Redesigning a Nanobody Against an ATP-Binding Protein

The target is an ATP-binding protein, possibly a single domain of it, and the binder is a nanobody of 126 residues.

Target sequence: MPVGFAAREEASDHLHLAVVDGGVGLRGSLSLNPRYRGVSTAEALELILVEGASRFDEPGRGGSLKRIREVALRNSGKFYVRSLDGVFFQEDVEWQVGRSFFFPGVQISIRLPKRLFLDGAPGEG

Starting nanobody: QVQLVESGGGLVQAGGSLRLSCAVSGRISDVYLVGWFRQAPGKEREFVAGIVWSGIVTYVADSAKGRFTISRDNAKNSVYLQMDSLKPEDTALYYCAAILKGGPYNRLKPSSYQYWGQGTQVTVSS

Structure prediction before any mutation:
């Protein structure tokens, strides 16, 4: 989003992010952990977004995208990630993972109800 | 089309072990993931464990982590669910099922699975 995207998006009930990393994408980042070398893009998305896997093995490191997805889950939001030839989509409690046309890097889109921002910061859970 | 046949169910004492097998046949090249579900009386089917057919990735539900292990024997086109430290709440009809390549899926939802076995009963007595 361009400058002021959070304030400029207040007329809608969602926030969009587009992130372009150095071309490695989420599978590329996960593969820095040797445990996950060879996984497909769809597998990487599931591992990262549902299981909380990351390039790090240490407890407490990584897993931020899973936590963001869980905020959307708990607040009747929408969560969308596109990276390389994979896509992950969640609406409420329903998620799917599949193949998509190639996207270099990572695109994340989150839609959350405005009520979360009117009552202060969203809860941790 | 794909056929799945479960075996290995039975009666076992709490704390015991059981190994379920799922023989996969037919158009095996179409299979992406094989999963195990279970259904206790009065409950909906729930995901237990899954394995990506052509890869190394496995998934185990939180209720079974540390107790159940899923594996594959490529030579026999079979998937195994090793169940250790069984509890009475593991009593259920256990199904194996397959997700085919190509479409979007959610491995936790029965609706993502195109082919199902007949089920094998596991009963854990206290």
């Amino acid at each position: 989003m361009p400058v002021g995207f959070a304030a400029r998006e207040e007329a809608s009930d969602h926030l969009h992010l587009a992130v372009v990393d150095g071309g490695v994408g989420l599978r590329g980042s996960l593969s820095l952990n040797p445990r996950y070398r060879g996984v497909s893009t769809a597998e990487a998305l599931e591992l990262i977004l549902v299981e909380g896997a990351s390039r790090f093995d240490e407890p407490g490191r990584g897993g931020s995208l899973k936590r963001i997805r869980e905020v959307a889950l708990r607040n009747s939001g929408k969560f969308y990630v596109r990276s390389l030839d994979g896509v992950f989509f969640q609406e409420d409690v329903e998620w799917q993972v599949g193949r998509s046309f190639f996207f270099p890097g990572v695109q994340i889109s989150i839609r959350l109800p405005k009520r979360l921002f009117l009552d202060g910061a969203p809860g941790e859970g | 089309q794909v056929q799945l046949v479960e075996s290995g169910g039975g009666l076992v004492q709490a704390g015991g072990s059981l190994r379920l097998s799922c023989a996969v046949s037919g158009r095996i090249s179409d299979v992406y993931l094989v999963g195990w579900f279970r259904q206790a009386p009065g409950k909906e089917r729930e995901f237990v464990a899954g394995i990506v057919w052509s890869g190394i990735v496995t998934y185990v539900a939180d209720s079974a982590k540390g107790r159940f292990t899923i594996s594959r024997d490529n030579a026999k086109n079979s998937v195994y669910l090793q169940m250790d430290s069984l509890k009475p709440e593991d009593t259920a009809l256990y199904y194996c099922a397959a997700i085919l390549k190509g479409g979007p899926y959610n491995r936790l939802k029965p609706s993502s699975y195109q082919y199902w076995g007949q089920g094998t009963q596991v009963t854990v007595s206290s």

The target's site has a helical side, carrying the acidic Glu43, Glu46 and Glu51 alongside Ala42, Leu47 and Val50, and a strand side, carrying Val87, Phe89 and the stretch from Gln96 to Arg99. Loops contribute Glu94, Trp95 and the region from Arg35 to Val39. The nanobody meets this surface mainly with its CDR2 and CDR3 loops.

Residues are numbered sequentially along each chain, not by an antibody scheme. All structures and outcomes here are computed, and no experiment has confirmed them. Each trial mutates the baseline, the best nanobody so far, and is compared with it.

1. In CDR3, asparagine 106 changes to glutamine and leucine 108 to aspartate. Both original residues rest against the target's Trp95, and Asn106 also hydrogen-bonds to its backbone. The result is a large predicted loss, with no reliable pose for the variant. A longer amide may miss the backbone, and aspartate brings negative charge to an acidic site, but the two effects cannot be separated.

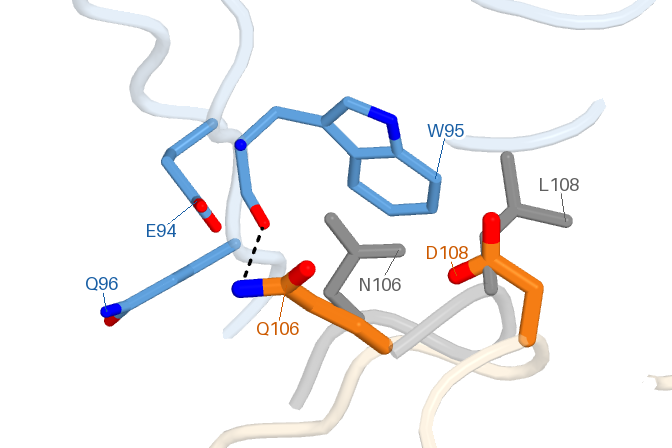
Asparagine 106 to glutamine and leucine 108 to aspartate near the target's Glu94, Trp95 and Gln96, with old side chains gray, new ones orange and target residues blue. The close-ups each come from a single predicted structure, whose polar contacts are dashed; the discussion ignores those that don't recur across predictions.

2. This trial takes tyrosine 105 to alanine and lysine 109 to arginine, both in CDR3. Tyr105 lies against the target's Glu46 and Val97, hydrogen-bonding to the former and pairing backbones with the latter, while Lys109 forms a salt bridge with the target's Glu94. Predicted affinity is much lower, and the binder cannot be placed with confidence. Removing the ring is the likelier cause, since arginine keeps the charge.

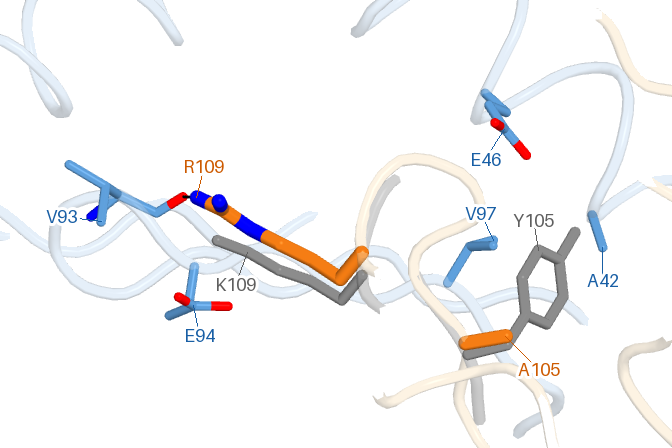
Tyrosine 105 to alanine and lysine 109 to arginine, with the target's Glu46, Glu94 and Val97.

3. Isoleucine 56 to proline, in CDR2, accompanies tyrosine 105 to threonine. Ile56 only grazes the target's Arg35 and Arg37, whereas Tyr105 spans its Glu46 and Val97. A large predicted loss follows, without a dependable pose. Threonine has a hydroxyl but lacks tyrosine's reach, and proline may also distort CDR2.

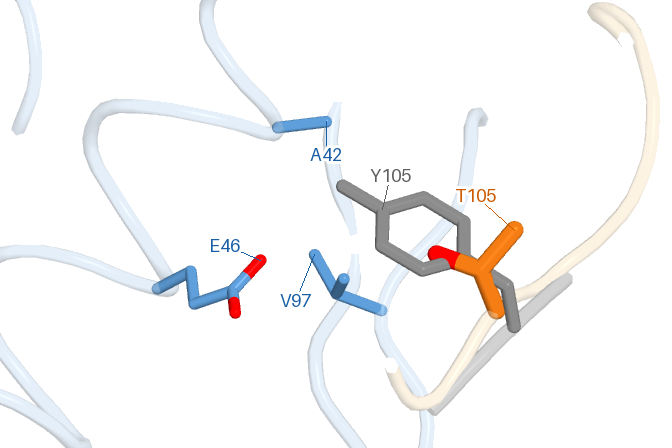
Tyrosine 105 to threonine beside the target's Ala42, Glu46 and Val97.

4. The mutations are valine 57 to phenylalanine, in CDR2, and leucine 108 to isoleucine. Val57 sits against Glu43 and Leu47 on the target's helix, and Leu108 against its Trp95. Predicted affinity is lower, and the pose is uncertain. Both positions stay hydrophobic, so shape may be the difficulty, though either mutation could be responsible.

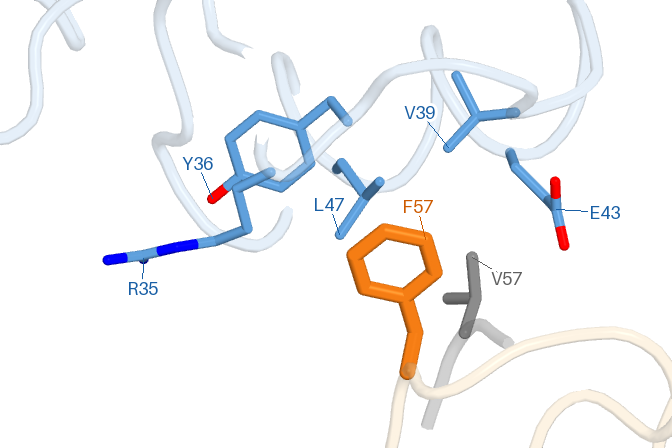
Valine 57 to phenylalanine among the target's Val39, Glu43 and Leu47.

5. A single mutation, tyrosine 105 to glycine, replaces the residue linking the target's Glu46 and Val97. The predicted loss is large, and no trustworthy pose emerges. This isolates position 105. Glycine can still make backbone hydrogen bonds, so the side chain probably matters, both for filling space and for keeping the loop in shape.

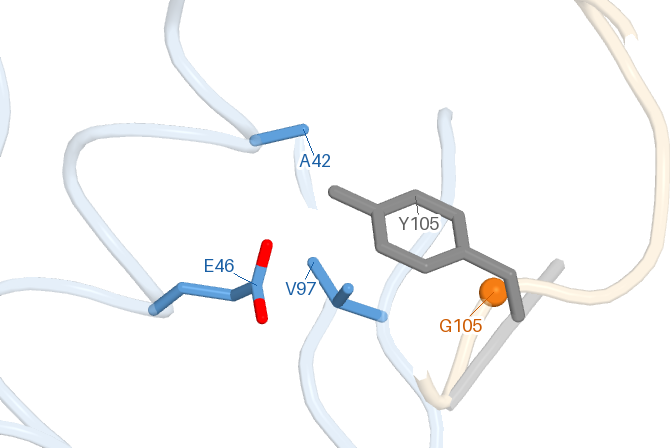
Tyrosine 105 to glycine, laid onto the baseline's pose, with the target's Ala42, Glu46 and Val97.

6. Next comes proline 104 to leucine, at a CDR3 position that contacts the target's Gln96. Predicted affinity is higher, and Leu104 joins the baseline. The leucine keeps that contact and reaches the target's Phe89 and Gly98, while the binder's Arg107 takes over from Tyr105 in packing against Glu46. The gain likely comes from covering nonpolar strand surface beyond proline's reach.

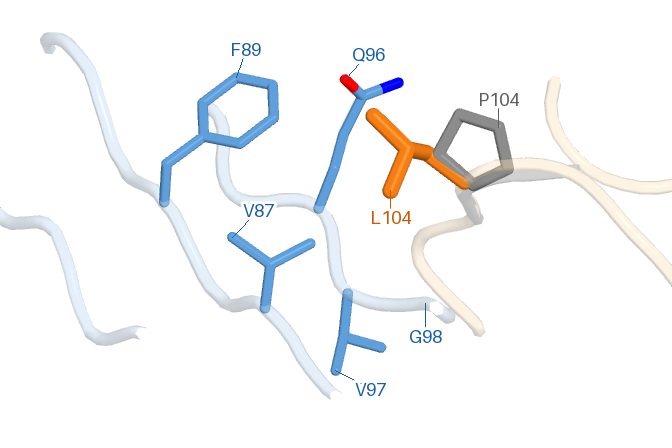
Proline 104 to leucine against the target's Phe89, Gln96 and Gly98.

7. Lysine 109 to arginine is now tried alone, at the salt bridge to the target's Glu94. Predicted affinity is essentially unchanged, so the baseline keeps lysine. Arginine preserves the bridge and adds some packing against Glu94, to no evident benefit. Its tolerance here supports attributing the loss in trial 2 to position 105.

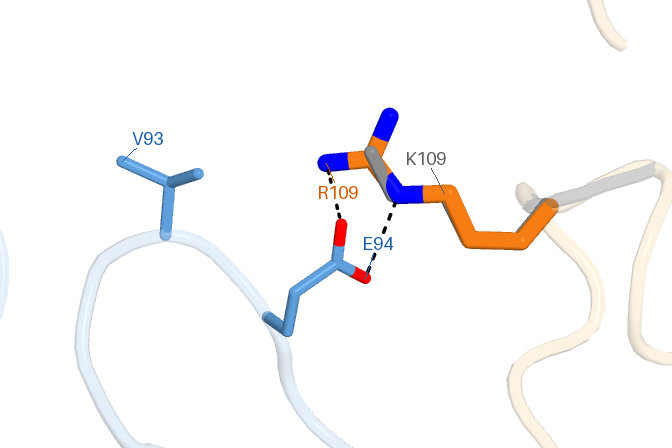
Lysine 109 to arginine next to the target's Val93 and Glu94.

8. Valine 57 to arginine is paired with arginine 107 to phenylalanine. Val57 nestles among the target's Val39, Glu43 and Leu47, and Arg107, in CDR3, forms salt bridges with its Glu46 and Glu51. The pair brings a large predicted loss and leaves the pose unresolved. Phenylalanine cannot balance those acids, a plausible cause, although a long charged side chain may also fit poorly at 57.

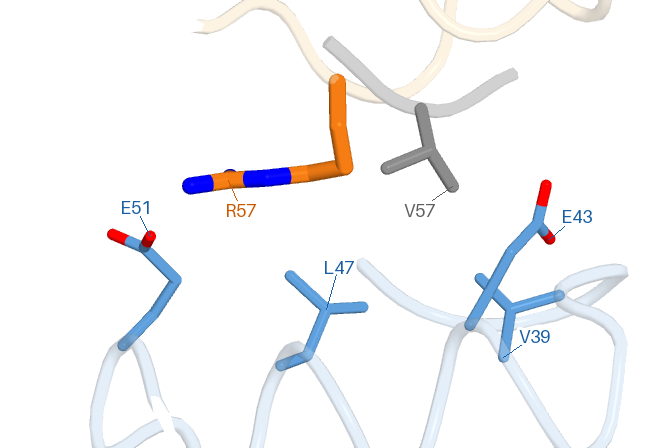
Valine 57 to arginine near the target's Val39, Glu43, Leu47 and Glu51.

9. Here tyrosine 59, in CDR2, changes to histidine and asparagine 106 to glutamate. Tyr59 hydrogen-bonds to the target's Glu46 and lies against it and Glu51, while Asn106 holds the target's Trp95. Predicted affinity is far lower, with no convincing placement. Histidine may cover less of the helix, and glutamate may be repelled by the target's nearby Glu94.

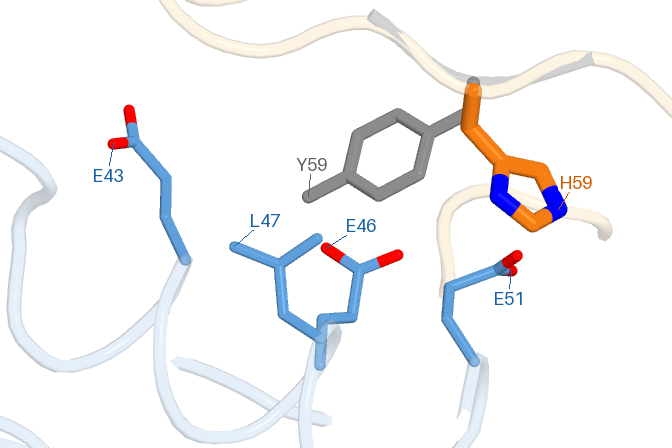
Tyrosine 59 to histidine, laid onto the baseline's pose, with the target's Glu43, Glu46, Leu47 and Glu51.

10. This trial combines valine 52 to tyrosine, in CDR2, with lysine 109 to leucine. Val52 touches the target's Glu43, and Lys109 pairs with its Glu94. The outcome is a predicted gain, and both mutations are carried forward. Tyr52 keeps the Glu43 contact and adds a hydrogen bond to Glu46, while Leu109 simply leans on Glu94. Elsewhere, the binder's Tyr32 gains a hydrogen bond to the target's Ser40, Tyr59 loses its hydrogen bond to Glu46, and framework Lys65 loses its salt bridge to Glu51. Tyrosine's reach may help, but neither mutation is tested alone.

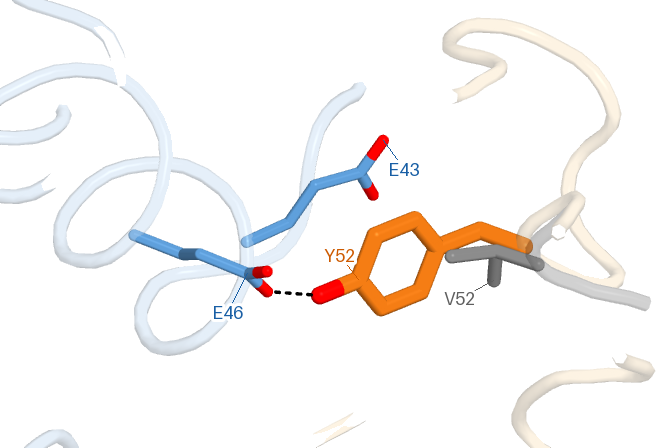
Valine 52 to tyrosine beside the target's Glu43 and Glu46.

11. Within CDR3, glycine 103 changes to aspartate and leucine 109 to methionine. Gly103 skims the target from Val97 to Arg99, and Leu109 rests on its Glu94. This gives a predicted loss. Asp103 pairs its backbone with that of Arg99, Met109 still touches Glu94, and the binder's Leu104 gains contacts, so the contacts do not explain the result. The loop may need glycine's flexibility.

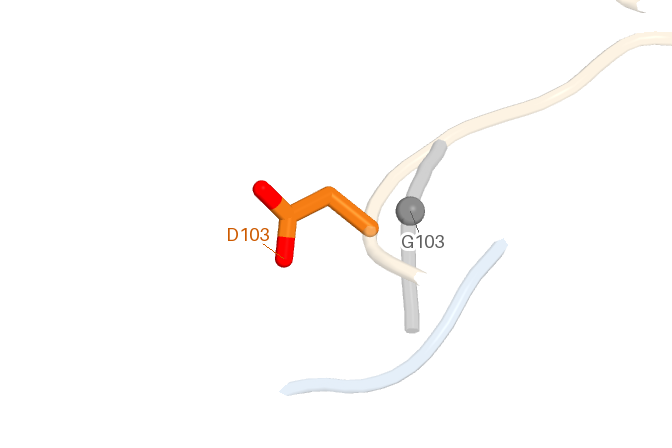
Glycine 103 to aspartate, with no target residue close enough to be drawn.

12. In CDR2, tyrosine 52 changes to histidine and isoleucine 56 to valine. Tyr52 engages the target's Glu43 and Glu46, and Ile56 now covers its Gly38 and Val39. Predicted affinity stays about level, and the baseline stands. His52 hydrogen-bonds to both glutamates, and the binder's Tyr59 and Tyr105 regain hydrogen bonds to Glu46, but the shorter Val56 hardly reaches the target's loop. Added polar contacts may offset lost packing.

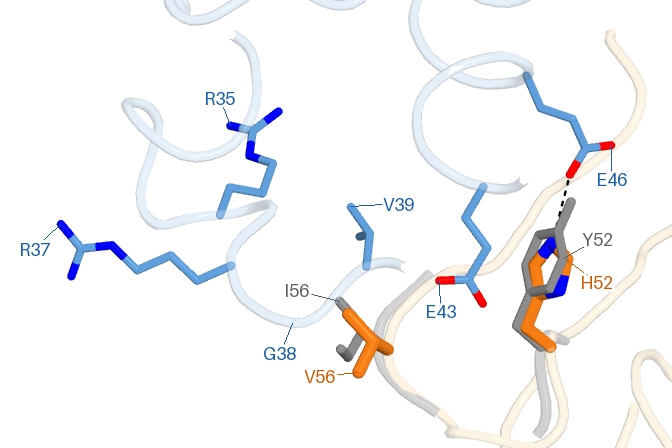
Tyrosine 52 to histidine and isoleucine 56 to valine, with the target's Gly38, Val39, Glu43 and Glu46.

13. Tyrosine 32 to phenylalanine, in CDR1, comes with tyrosine 105 to arginine. Tyr32 hydrogen-bonds to the target's Ser40, while Tyr105 lies against its Ala42 and Val97 and pairs backbones with Val97. Predicted affinity is lower. Phe32 merely brushes the helix, and Arg105 keeps the backbone pairing but not the packing. That fits a need for the ring at 105, although position 32 may contribute.

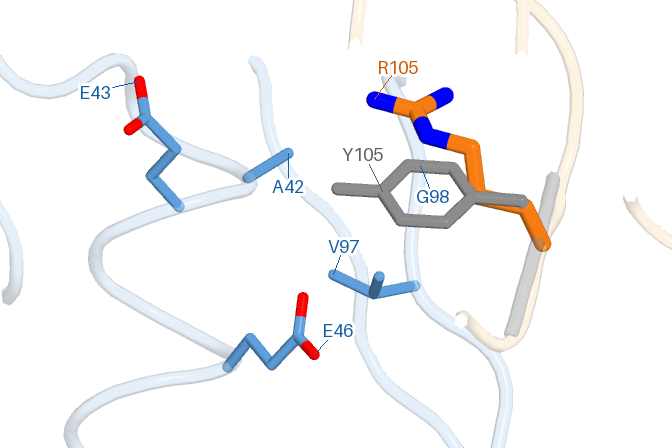
Tyrosine 105 to arginine among the target's Ala42, Glu43, Glu46 and Val97.

14. The mutations are tyrosine 32 to asparagine and leucine 108 to arginine, replacing the partners of the target's Ser40 and Trp95, respectively. Together they give a predicted gain, and both enter the baseline. Asn32 has no persistent target contact, while Arg108 trades the Trp95 packing for a salt bridge with the target's Glu51. Charge complementarity is the likely explanation, consistent with the aspartate in trial 1, but an indirect effect of Asn32 remains possible.

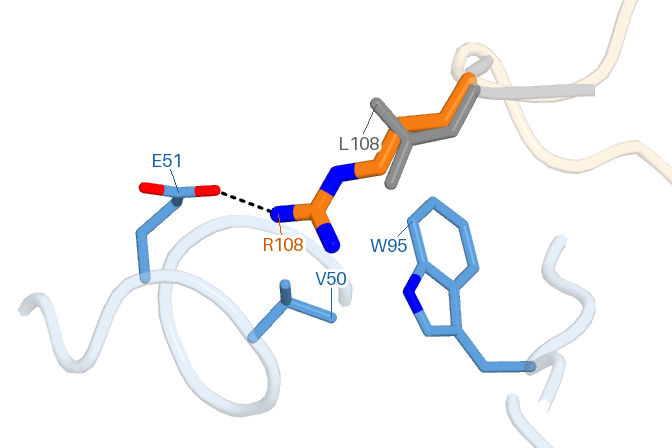
Leucine 108 to arginine with the target's Val50, Glu51 and Trp95.

15. Leucine 104 changes to phenylalanine, and leucine 109 returns to lysine. In this baseline, Leu104 contacts the target's Phe89 and Leu109 its Glu94. The result is a predicted loss. Phe104 spreads over the target's Val87, Gln96, Val97 and Gly98 but leaves Phe89, and Lys109 restores the salt bridge. The rigid ring may fit less well, or leucine may be preferable at 109; the pair cannot tell us which.

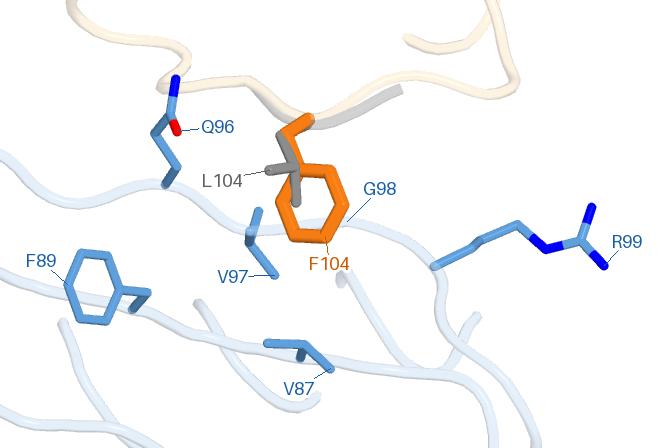
Leucine 104 to phenylalanine near the target's Val87, Phe89, Gln96, Val97 and Gly98.

16. Valine 57 to histidine is combined with asparagine 106 to phenylalanine. Val57 touches the target's Leu47, while Asn106 lies on its Trp95 and hydrogen-bonds to both Glu94 and the Trp95 backbone. There is no appreciable predicted change, so neither mutation is kept. His57 extends to Glu43 and Glu51, and Phe106 replaces hydrogen bonds with packing from Glu94 to Gln96, while the binder's Tyr59 loses contact with Glu46 and Glu51. These exchanges may roughly cancel.

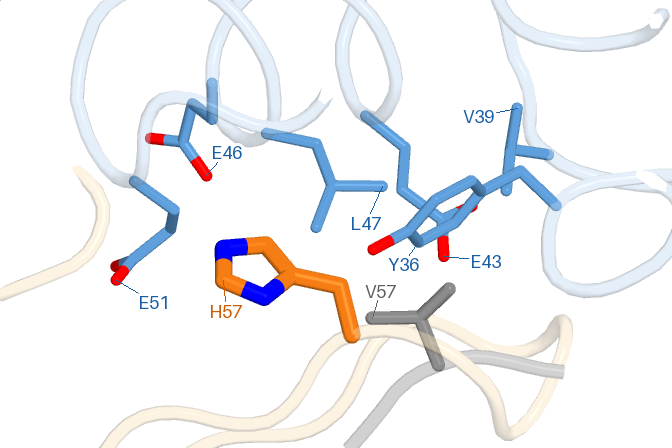
Valine 57 to histidine beside the target's Glu43, Leu47 and Glu51.

The best design is the baseline from trial 14, which differs from the start by Asn32, Tyr52, Leu104, Arg108 and Leu109. Its predicted affinity is far higher than the starting nanobody's, and its interface is modelled with moderate confidence.

Final nanobody: QVQLVESGGGLVQAGGSLRLSCAVSGRISDVNLVGWFRQAPGKEREFVAGIYWSGIVTYVADSAKGRFTISRDNAKNSVYLQMDSLKPEDTALYYCAAILKGGLYNRRLPSSYQYWGQGTQVTVSS

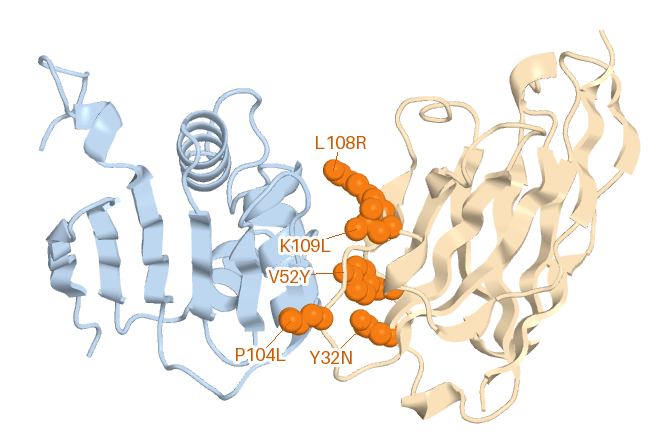
The whole final complex, with the target pale blue, the binder pale orange and side chains that differ from the start as orange spheres.

The predictions favor a binder whose CDR3 spans the target's strands and acidic helix. On the strand side, the best-supported choices are leucine at binder position 104, reaching the target's Phe89, and tyrosine at 105, packed against Val97 with their backbones paired. On the helix, the predictions favor arginines at 107 and 108 facing the target's Glu46 and Glu51, a hydrogen-bonding ring at 52, and the existing Ile56, Val57 and Tyr59, though this evidence comes from paired mutations. Near the target's Glu94 and Trp95, asparagine serves at 106, with phenylalanine apparently tolerated, and leucine at 109 suggests that a salt bridge there is optional.

The changes to avoid are shrinking Tyr105 and, less certainly, removing the charge at 107 or adding acidic residues to CDR3. Extra contacts alone do not ensure a predicted gain.